The surface of the Streptomyces ester cyclase covered by the binder consisted mostly of loops, including the C-terminal tail, together with a short helical stretch. It presented leucine, methionine and valine side chains among charged residues. The binder was a 69-residue miniprotein. All structures and outcomes described here came from computation and remain predictions that no measurement has verified.

Target sequence: MAQQKNIAAQTAFGEAVVAGDLDALDQIVAAHSTDHDPAPGQAPGPDGYKTMFGELRTAFPDLAIQVEHLVATDDELAFAYVISGTHLGPLMGRPATGRKASYRGMQISRFDSDGKLVERWGSSDELGMLRQLGLVEV

Starting binder sequence: DEEIRGRRFPSARERERFGRRLARELIPKDPGEDLSEDATDDPNNTSPAAQFVRRLAQLLIREYQLRVE

A model of the two together, with the target as the first chain:
């Protein structure tokens, strides 16, 4: 049904990111998708996510994403996830630290009738990630 | 508080300046890096240190403005 299609789409998104197959996002994300919590300067649609996750995979070549809990409606998914990896490439202009990070995010994804991602709300603990890497101090 | 009623809301530029100030406070000092206000506020400075200050500032602005409505 619609939920199964949307769960499969979100799973394919995560698998594409982890594998570095970012061109697959063209088939998963609607061209005119809206991100309500975009990264600064994020391009609309799939290109925004390709750039963002391309940078993240450069910083963390061993990037992993674990979905810990997921709730579905007819056209929305809400889920908690953990991103983890080893800081082995440049991140935000900083050289690799060799340190590991593991940080949580939460997201709501809405899908159209074709099962393409059209809307996202979300936040992740990016400051906590930077703290774990030693790139910021309290 | 009524004392703030006459003040305008901070512009994007003012928020960015605050974000850069906060970012500089959070970055561990490295004797080989110029994290000064002059160096990191210069939009033509493309050094990795200036880049990090600006990107960290944007992250701080976004994370603390997420529910400003």
């Amino acid at each position: 049904m619609a939920q199964q299609k949307n769960i499969a789409a979100q799973t394919a998104f995560g698998e594409a990111v982890v594998a570095g197959d970012l061109d697959a996002l063209d088939q998963i994300v609607a061209a005119h998708s809206t991100d309500h919590d975009p990264a600064p300067g994020q391009a609309p649609g799939p290109d925004g996510y390709k750039t963002m996750f391309g940078e993240l995979r450069t910083a963390f070549p061993d990037l992993a994403i674990q979905v810990e809990h997921l709730v579905a409606t007819d056209d929305e998914l809400a889920f908690a996830y953990v991103i983890s990896g080893t800081h082995l490439g440049p991140l935000m202009g900083r050289p690799a630290t060799g340190r590991k990070a593991s940080y949580r995010g939460m997201q709501i994804s809405r899908f159209d009738s074709d099962g393409k991602l059209v809307e996202r709300w979300g936040s992740s603990d990016e400051l906590g990630m930077l703290r774990q890497l030693g790139l910021v101090e309290v | 508080d009524e004392e703030i009623r006459g003040r305008r809301f901070p512009s994007a530029r003012e928020r960015e300046r605050f974000g850069r100030r906060l970012a500089r406070e959070l970055i561990p000092k490295d004797p080989g890096e110029d994290l000064s206000e002059d160096a990191t506020d210069d939009p033509n400075n493309t050094s990795p240190a200036a880049q990090f200050v600006r990107r960290l500032a944007q992250l701080l602005i976004r994370e603390y403005q997420l529910r400003v409505e």

Initially, the binder's third helix lay across target Met92, Glu126 and Leu127, while the end of its first helix and the following loop met the target's tail and Arg94. Each step introduced substitutions into the working design, meaning the best binder up to that point.

Step 1, P48L+L60V, altered the third helix, where Pro48 grazed target Gly93 and Leu60 rested on target Leu127. Versus the working design, the variant was predicted to bind worse. It could not be placed reliably on the target; the shorter valine may have reached Leu127 poorly, but neither substitution was tested alone.

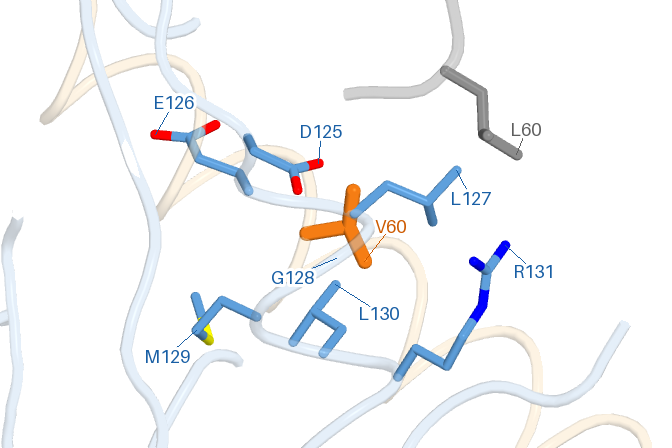
L60V overlaid on the earlier pose, with the old side chain gray, the new one orange and target residues, including Glu126, Leu127 and Leu130, blue. Only one of the repeated predictions is pictured each time, with dashes for its possible hydrogen bonds; some don't hold up in repeat predictions, and the text doesn't count them.

Step 2, P48A+L66V, replaced the same proline and a leucine near the binder's C terminus that had no stable target contact. The variant's modelled binding fell far below that of the working design. No dependable pose emerged, and the sparse original contacts did not explain so large a loss.

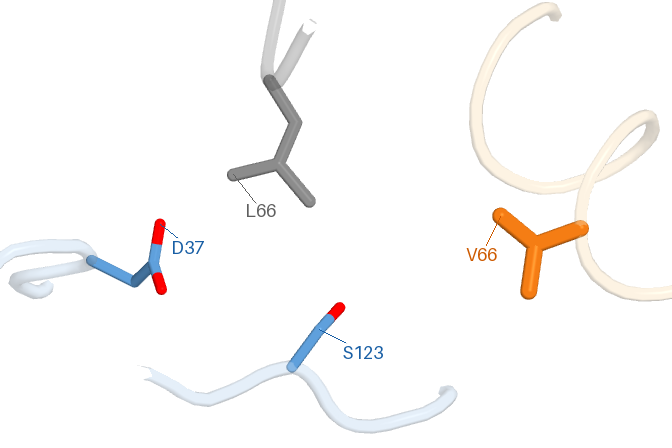
L66V overlaid on the earlier pose, with target Asp37 and Ser123.

Step 3, A39V+F52M, changed Ala39, a second-helix residue with no regular partner, and Phe52, which extended from the third helix onto target Met92, Arg94 and Leu135. Compared with the working design, the pair produced looser predicted binding. The geometry was uncertain, but a flexible methionine plausibly filled this site less well than a flat aromatic ring.

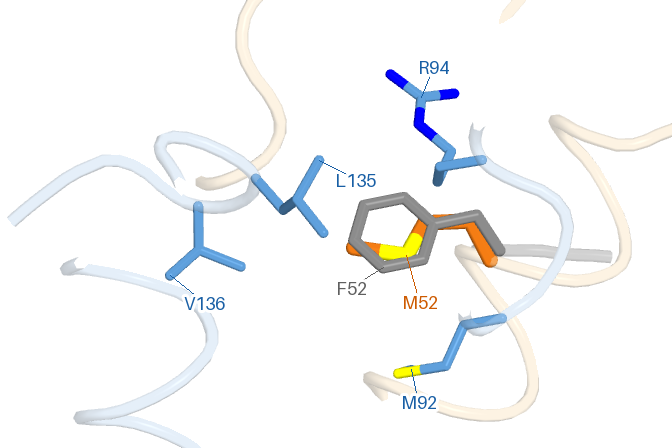
F52M with target Met92, Arg94, Leu135 and Val136.

Step 4, P48H+F52D, exchanged the proline beside target Gly93 and the ring lying on target Met92, Arg94 and Leu135. The complex was expected to be far looser than with the working design. Its arrangement was unresolved. Burying aspartate among nonpolar groups probably cost more than any attraction to Arg94 could repay.

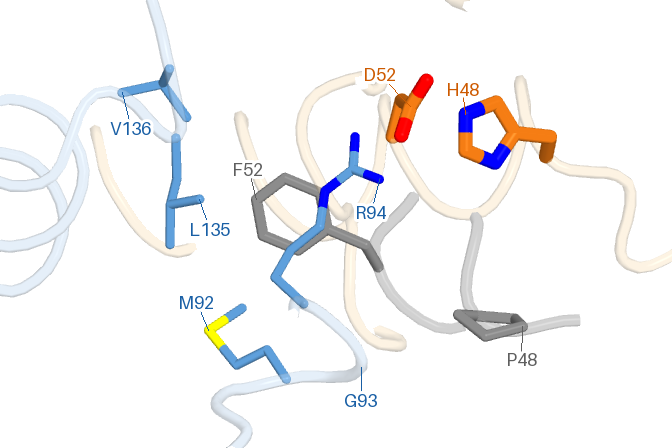
P48H+F52D overlaid on the earlier pose, with target Met92, Gly93, Arg94 and Leu135.

Step 5 was P28Y+Q51T. Pro28, in the binder's loop, lay against target Leu135, Val136 and Glu137, and Gln51, in the third helix, hydrogen-bonded to the backbone of target Gly93. The computed verdict was improved binding, and the variant became the working design. Tyr28 kept the tail contacts, added target Gly134, and formed hydrogen bonds from its backbone to target Arg94 and Leu135. Thr51 touched Gly93 without the hydrogen bond, while binder Phe52 also reached target Leu130 and Val136. Closer seating of both loop and helix may have accounted for the gain.

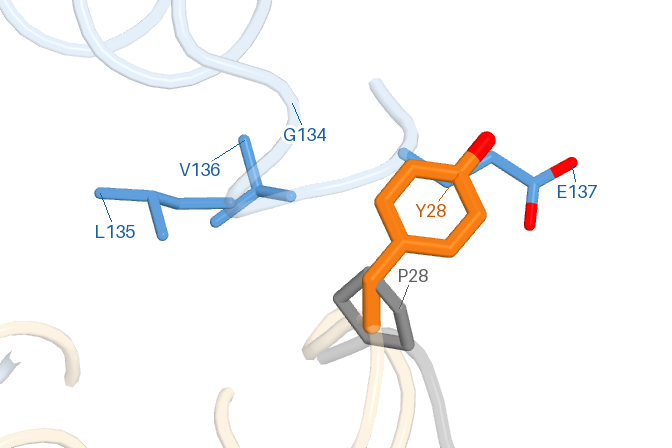
P28Y with target Gly134, Leu135, Val136 and Glu137.

Step 6, D30L+L56V, replaced a loop aspartate lacking a lasting contact and a third-helix leucine that touched target Val136. Versus the working design, the variant was predicted to bind better, and it was carried forward. Leu30 settled against target Arg94 and Pro95, and Val56 still met Val136. The new nonpolar contact in the loop was a plausible cause, although the two effects were not separated.

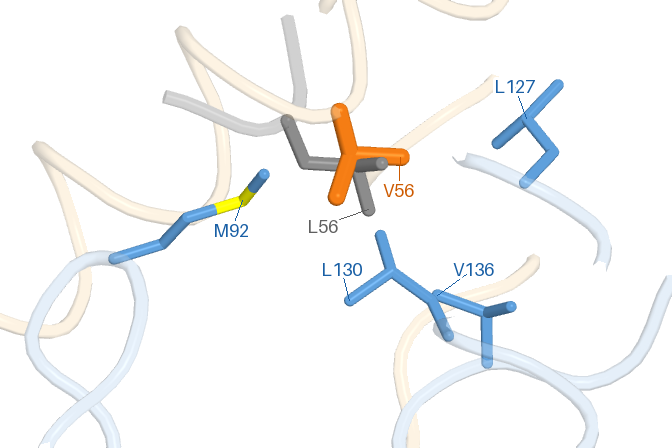
L56V with target Met92, Leu127, Leu130 and Val136.

Step 7 was L26F+L30F+F52I+L60I. Leu26, ending the first helix, shared a backbone hydrogen bond with target Glu137; Leu30 covered target Arg94 and Pro95, Phe52 the patch around target Met92, and Leu60 target Leu127. The variant greatly underperformed the working design in predicted binding. No reliable placement was found. All four positions stayed hydrophobic, suggesting that side-chain shape also mattered.

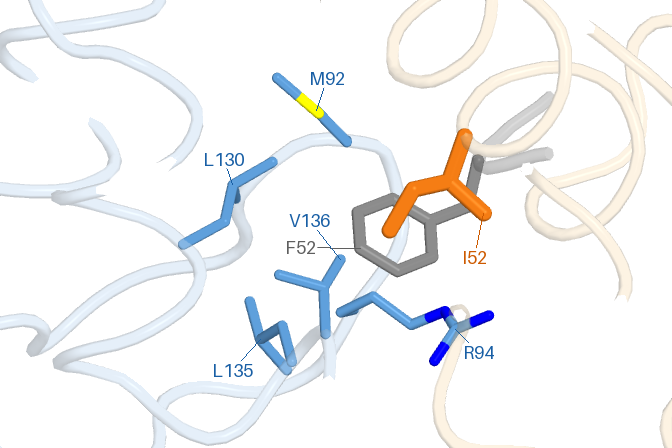
F52I with target Met92, Arg94, Leu130, Leu135 and Val136.

Step 8, Y28H+F52W+R55E+V56A, altered Tyr28 on target Leu135, Phe52 and Arg55 on target Met92, and Val56 on target Val136. Compared with the working design, the set produced much looser computed binding. New contacts could not be assigned. Tryptophan may have crowded the patch, alanine may have left a gap, and the new glutamate risked repulsion from target Glu55 and Glu126.

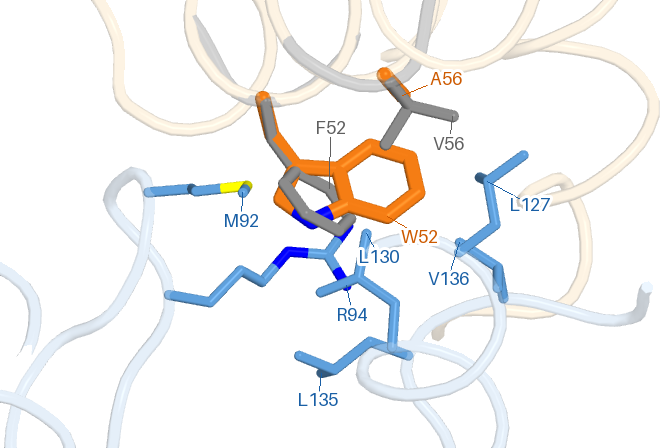
F52W+V56A overlaid on the earlier pose, with target Met92, Arg94, Leu130 and Val136.

Step 9, I27Q+Y28V, changed adjacent loop residues. Ile27 brushed target Arg94, Leu135 and Val136, and the Tyr28 backbone bonded to the first two. The complex was predicted to be far looser than with the working design. It had no well-defined pose, perhaps because a polar residue followed by a β-branched one disturbed the loop's conformation.

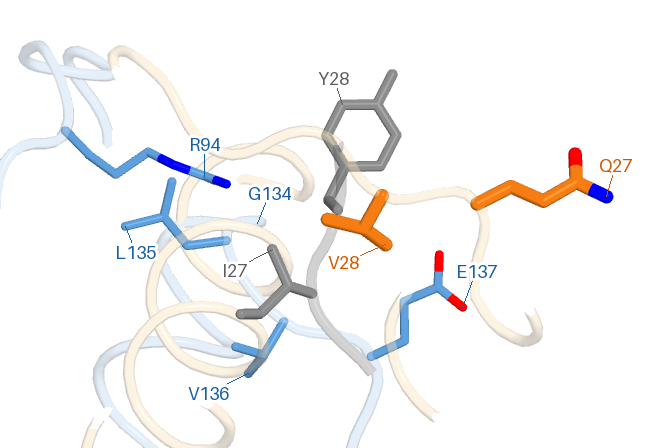
I27Q+Y28V overlaid on the earlier pose, with target Arg94 and Gly134 to Glu137.

Step 10, Y28P+F52L, restored proline where tyrosine met target Arg94 and Leu135, and removed the ring spanning target Met92, Arg94, Leu130, Leu135 and Val136. The predicted verdict was sharply worsened binding. Pro28 kept the bond to Arg94 and touched target Glu137 but lost Leu135, and Leu52 reached only Met92 and Arg94. Binder Leu30 also left target Pro95. Reduced nonpolar coverage seemed the likeliest explanation.

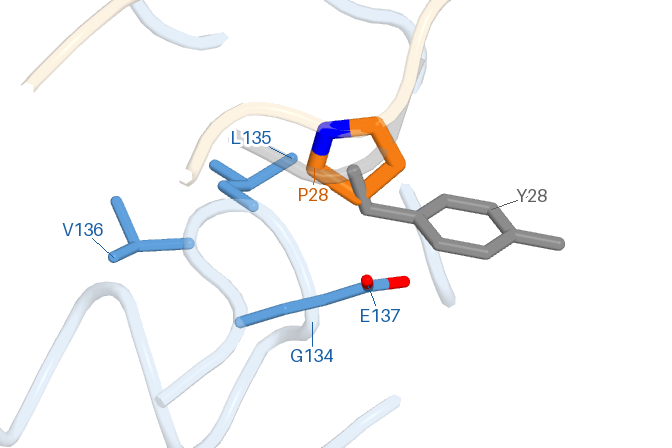
Y28P with target Gly134, Leu135, Val136 and Glu137.

Step 11, F52K+E63L, replaced the same ring and a third-helix glutamate that leaned on target Leu127. The variant's computed binding trailed that of the working design by a wide margin. Its position on the target was uncertain, but lysine would presumably have brought a positive charge into a nonpolar site beside target Arg94.

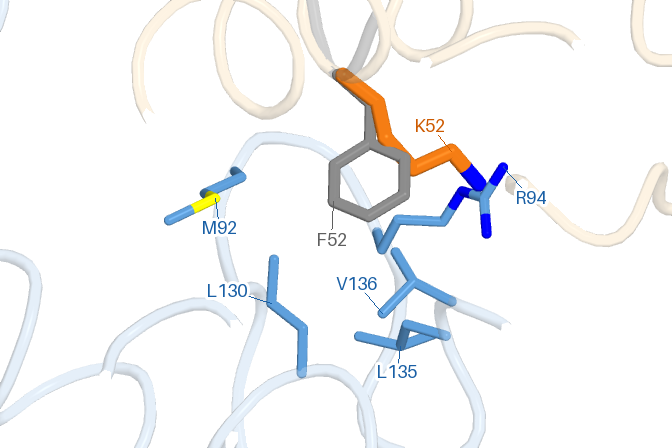
F52K overlaid on the earlier pose, with target Met92, Arg94, Leu130 and Leu135.

Step 12 was L30D+E33D+S36D+E63H. Leu30 lay on target Arg94 and Pro95, Glu33 formed a salt bridge with that arginine, Ser36 had no consistent partner, and Glu63 touched target Leu127. Relative to the working design, these substitutions gave much weaker predicted binding. No trustworthy pose resulted. Extra negative charge in the loop apparently did not make up for leucine's packing or glutamate's reach, though the histidine may also have contributed.

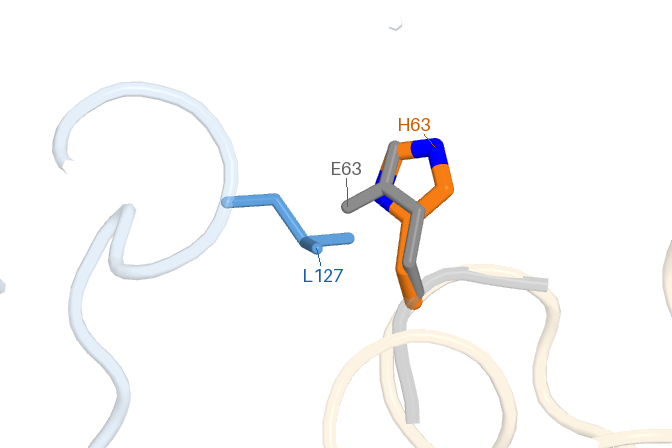
E63H overlaid on the earlier pose, with target Leu127.

Step 13, L26K+F52Q, changed the leucine whose backbone bonded to target Glu137 and the ring on the patch around target Met92. The modelled complex was far looser than with the working design. Lys26 preserved the backbone bond and touched target Val138. Gln52 stayed on Met92 and hydrogen-bonded to target Arg94 but lost target Leu130, Leu135 and Val136, suggesting that a polar bond was a poor exchange for hydrophobic packing.

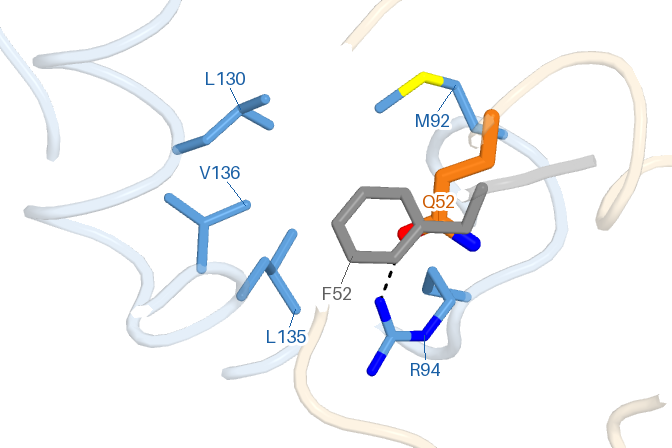
F52Q with target Met92, Arg94, Leu130, Leu135 and Val136.

Step 14, D1L+Y28P, replaced the N-terminal aspartate, which had no stable contact, and the tyrosine bonded through its backbone to target Arg94 and Leu135. The complex was expected to be tighter than with the working design, and both substitutions were retained. Leu1 only skimmed target Val138, Pro28 held Arg94 and touched target Glu137, and binder Arg55 gained a salt bridge with target Glu126. These contacts did not clearly explain the gain, since the proline and arginine had behaved alike in step 10. The comparison did point to F52L as the likelier liability in that step.

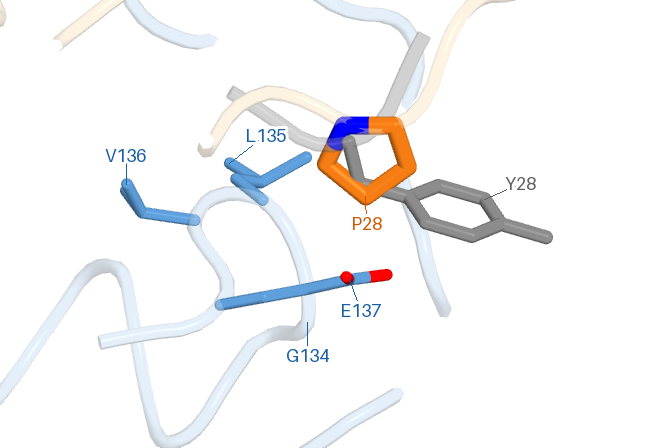
Y28P with the target segment from Gly134 to Glu137.

Step 15 was L26I+A49S+F52M+R62S. Leu26 met target Glu137 and Val138, and Phe52 target Met92, Arg94 and Leu130; Ala49 and Arg62 lightly touched target Arg94 and Ser123, respectively. The computed verdict was worsened binding. Ile26 kept its predecessor's contacts and added target Val136, Met52 traded Leu130 for target Leu135, and neither serine engaged the target. Loss of the ring, as in step 3, may have combined with loss of the peripheral contacts.

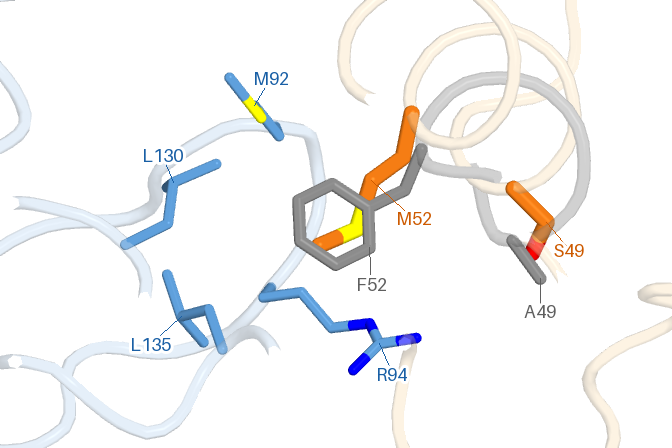
A49S+F52M with target Met92, Arg94, Leu130 and Leu135.

Step 16, L26R+E33Y, altered the leucine on target Glu137 and Val138 and the glutamate paired with target Arg94. Versus the working design, the variant was predicted to bind far worse. Its pose remained undetermined. Tyrosine could not supply the salt bridge, which may have helped to anchor the loop, but an effect of the new arginine was not excluded.

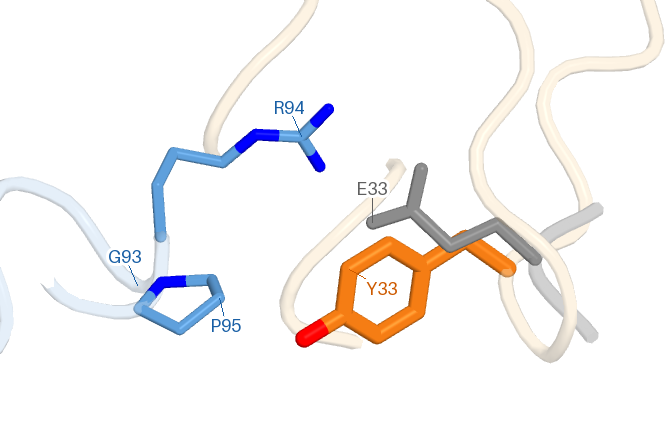
E33Y overlaid on the earlier pose, with target Gly93, Arg94 and Pro95.

Step 17 was E25R+S47T+L59V+E63Q. Glu25 and Ser47 had no persistent target contacts, whereas in the third helix Leu59 lay on target Glu126 and Leu127, and Glu63 on the latter. The variant outperformed the working design in predicted binding and replaced it. Arg25 and Thr47 remained unengaged, Val59 added target Leu130, and Gln63 stayed on Leu127. Binder Arg55 switched its salt bridge from target Glu126 to target Glu55, and binder Gln58 regained target Pro40. The compact valine may have let the helix sit closer, and shedding negative charge may have suited this acidic region.

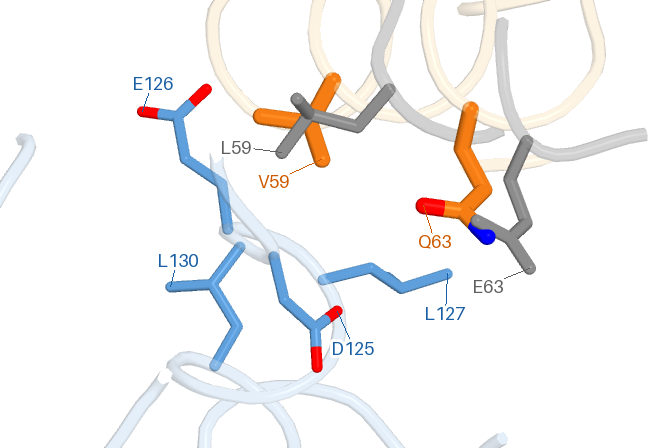
L59V+E63Q with target Asp125, Glu126, Leu127 and Leu130.

Step 18, L26F+L30I+Q58F+V59E, changed Leu26 on the target's tail, Leu30 on target Arg94 and Pro95, Gln58 on target Pro40, and Val59 on target Glu126, Leu127 and Leu130. Compared with the working design, the set produced looser modelled binding. The first three positions kept their partners, but Glu59 lost Leu130 and sat near the like-charged Glu126. Binder Arg55 and Arg62 also changed partners. Repulsion at binder position 59 was the most evident candidate cause.

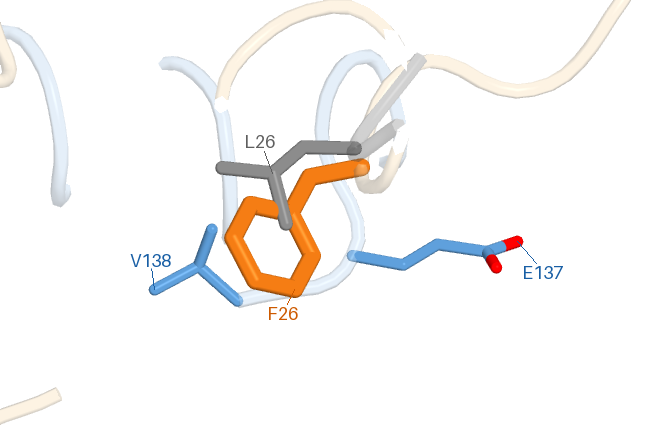
L26F with target Glu137 and Val138.

Step 19, I27Y+Q63Y, replaced the isoleucine in glancing contact with target Arg94, Leu135 and Val136 and the glutamine on target Leu127. The complex was predicted to be far looser than with the working design. No dependable structure was available to explain this, although either ring may have been too bulky for its position.

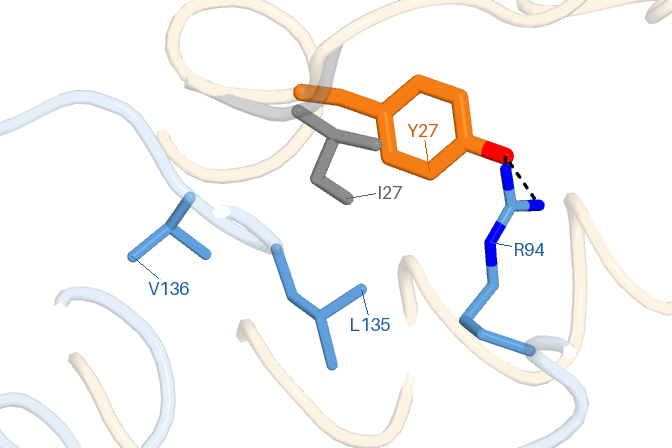
I27Y with target Arg94, Leu135 and Val136.

The best design overall was that of step 17, which was predicted to bind far better than the starting binder. It carried D1L+E25R+D30L+S47T+Q51T+L56V+L59V+E63Q, with position 28 returned to proline.

Final binder sequence: LEEIRGRRFPSARERERFGRRLARRLIPKLPGEDLSEDATDDPNNTTPAATFVRRVAQVLIRQYQLRVE

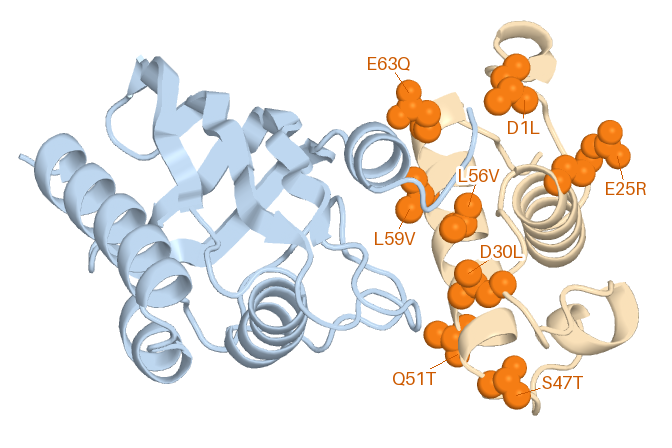
The final complex, with the target pale blue, the binder pale orange and side chains differing from the start shown as orange spheres.

Because substitutions always came in groups, preferences at single positions were inferred. The predictions favored a binder helix with phenylalanine at position 52, lying across target Met92, Arg94, Leu130 and Leu135. Every variant that replaced it fared worse, those with methionine less severely. Along the same face, the favored design placed compact valines at 56 and 59, and Leu60, neutral Gln63 and Tyr64 around target Leu127. At the edge, binder Arg55 paired with target Glu55, and binder Arg62 hydrogen-bonded to the backbone of target Pro38.

In and beside the binder's loop, the predictions favored backbone hydrogen bonds from Leu26 to target Glu137 and from position 28, as proline or tyrosine, to target Arg94. That arginine was also held by a leucine at binder position 30 and a glutamate at 33, and isoleucine was best kept at 27. The predictions disfavored variants with polar, charged or differently shaped side chains at binder position 52, acidic residues at 30, 55 or 59, or replacements of Leu60 or the salt-bridging Glu33.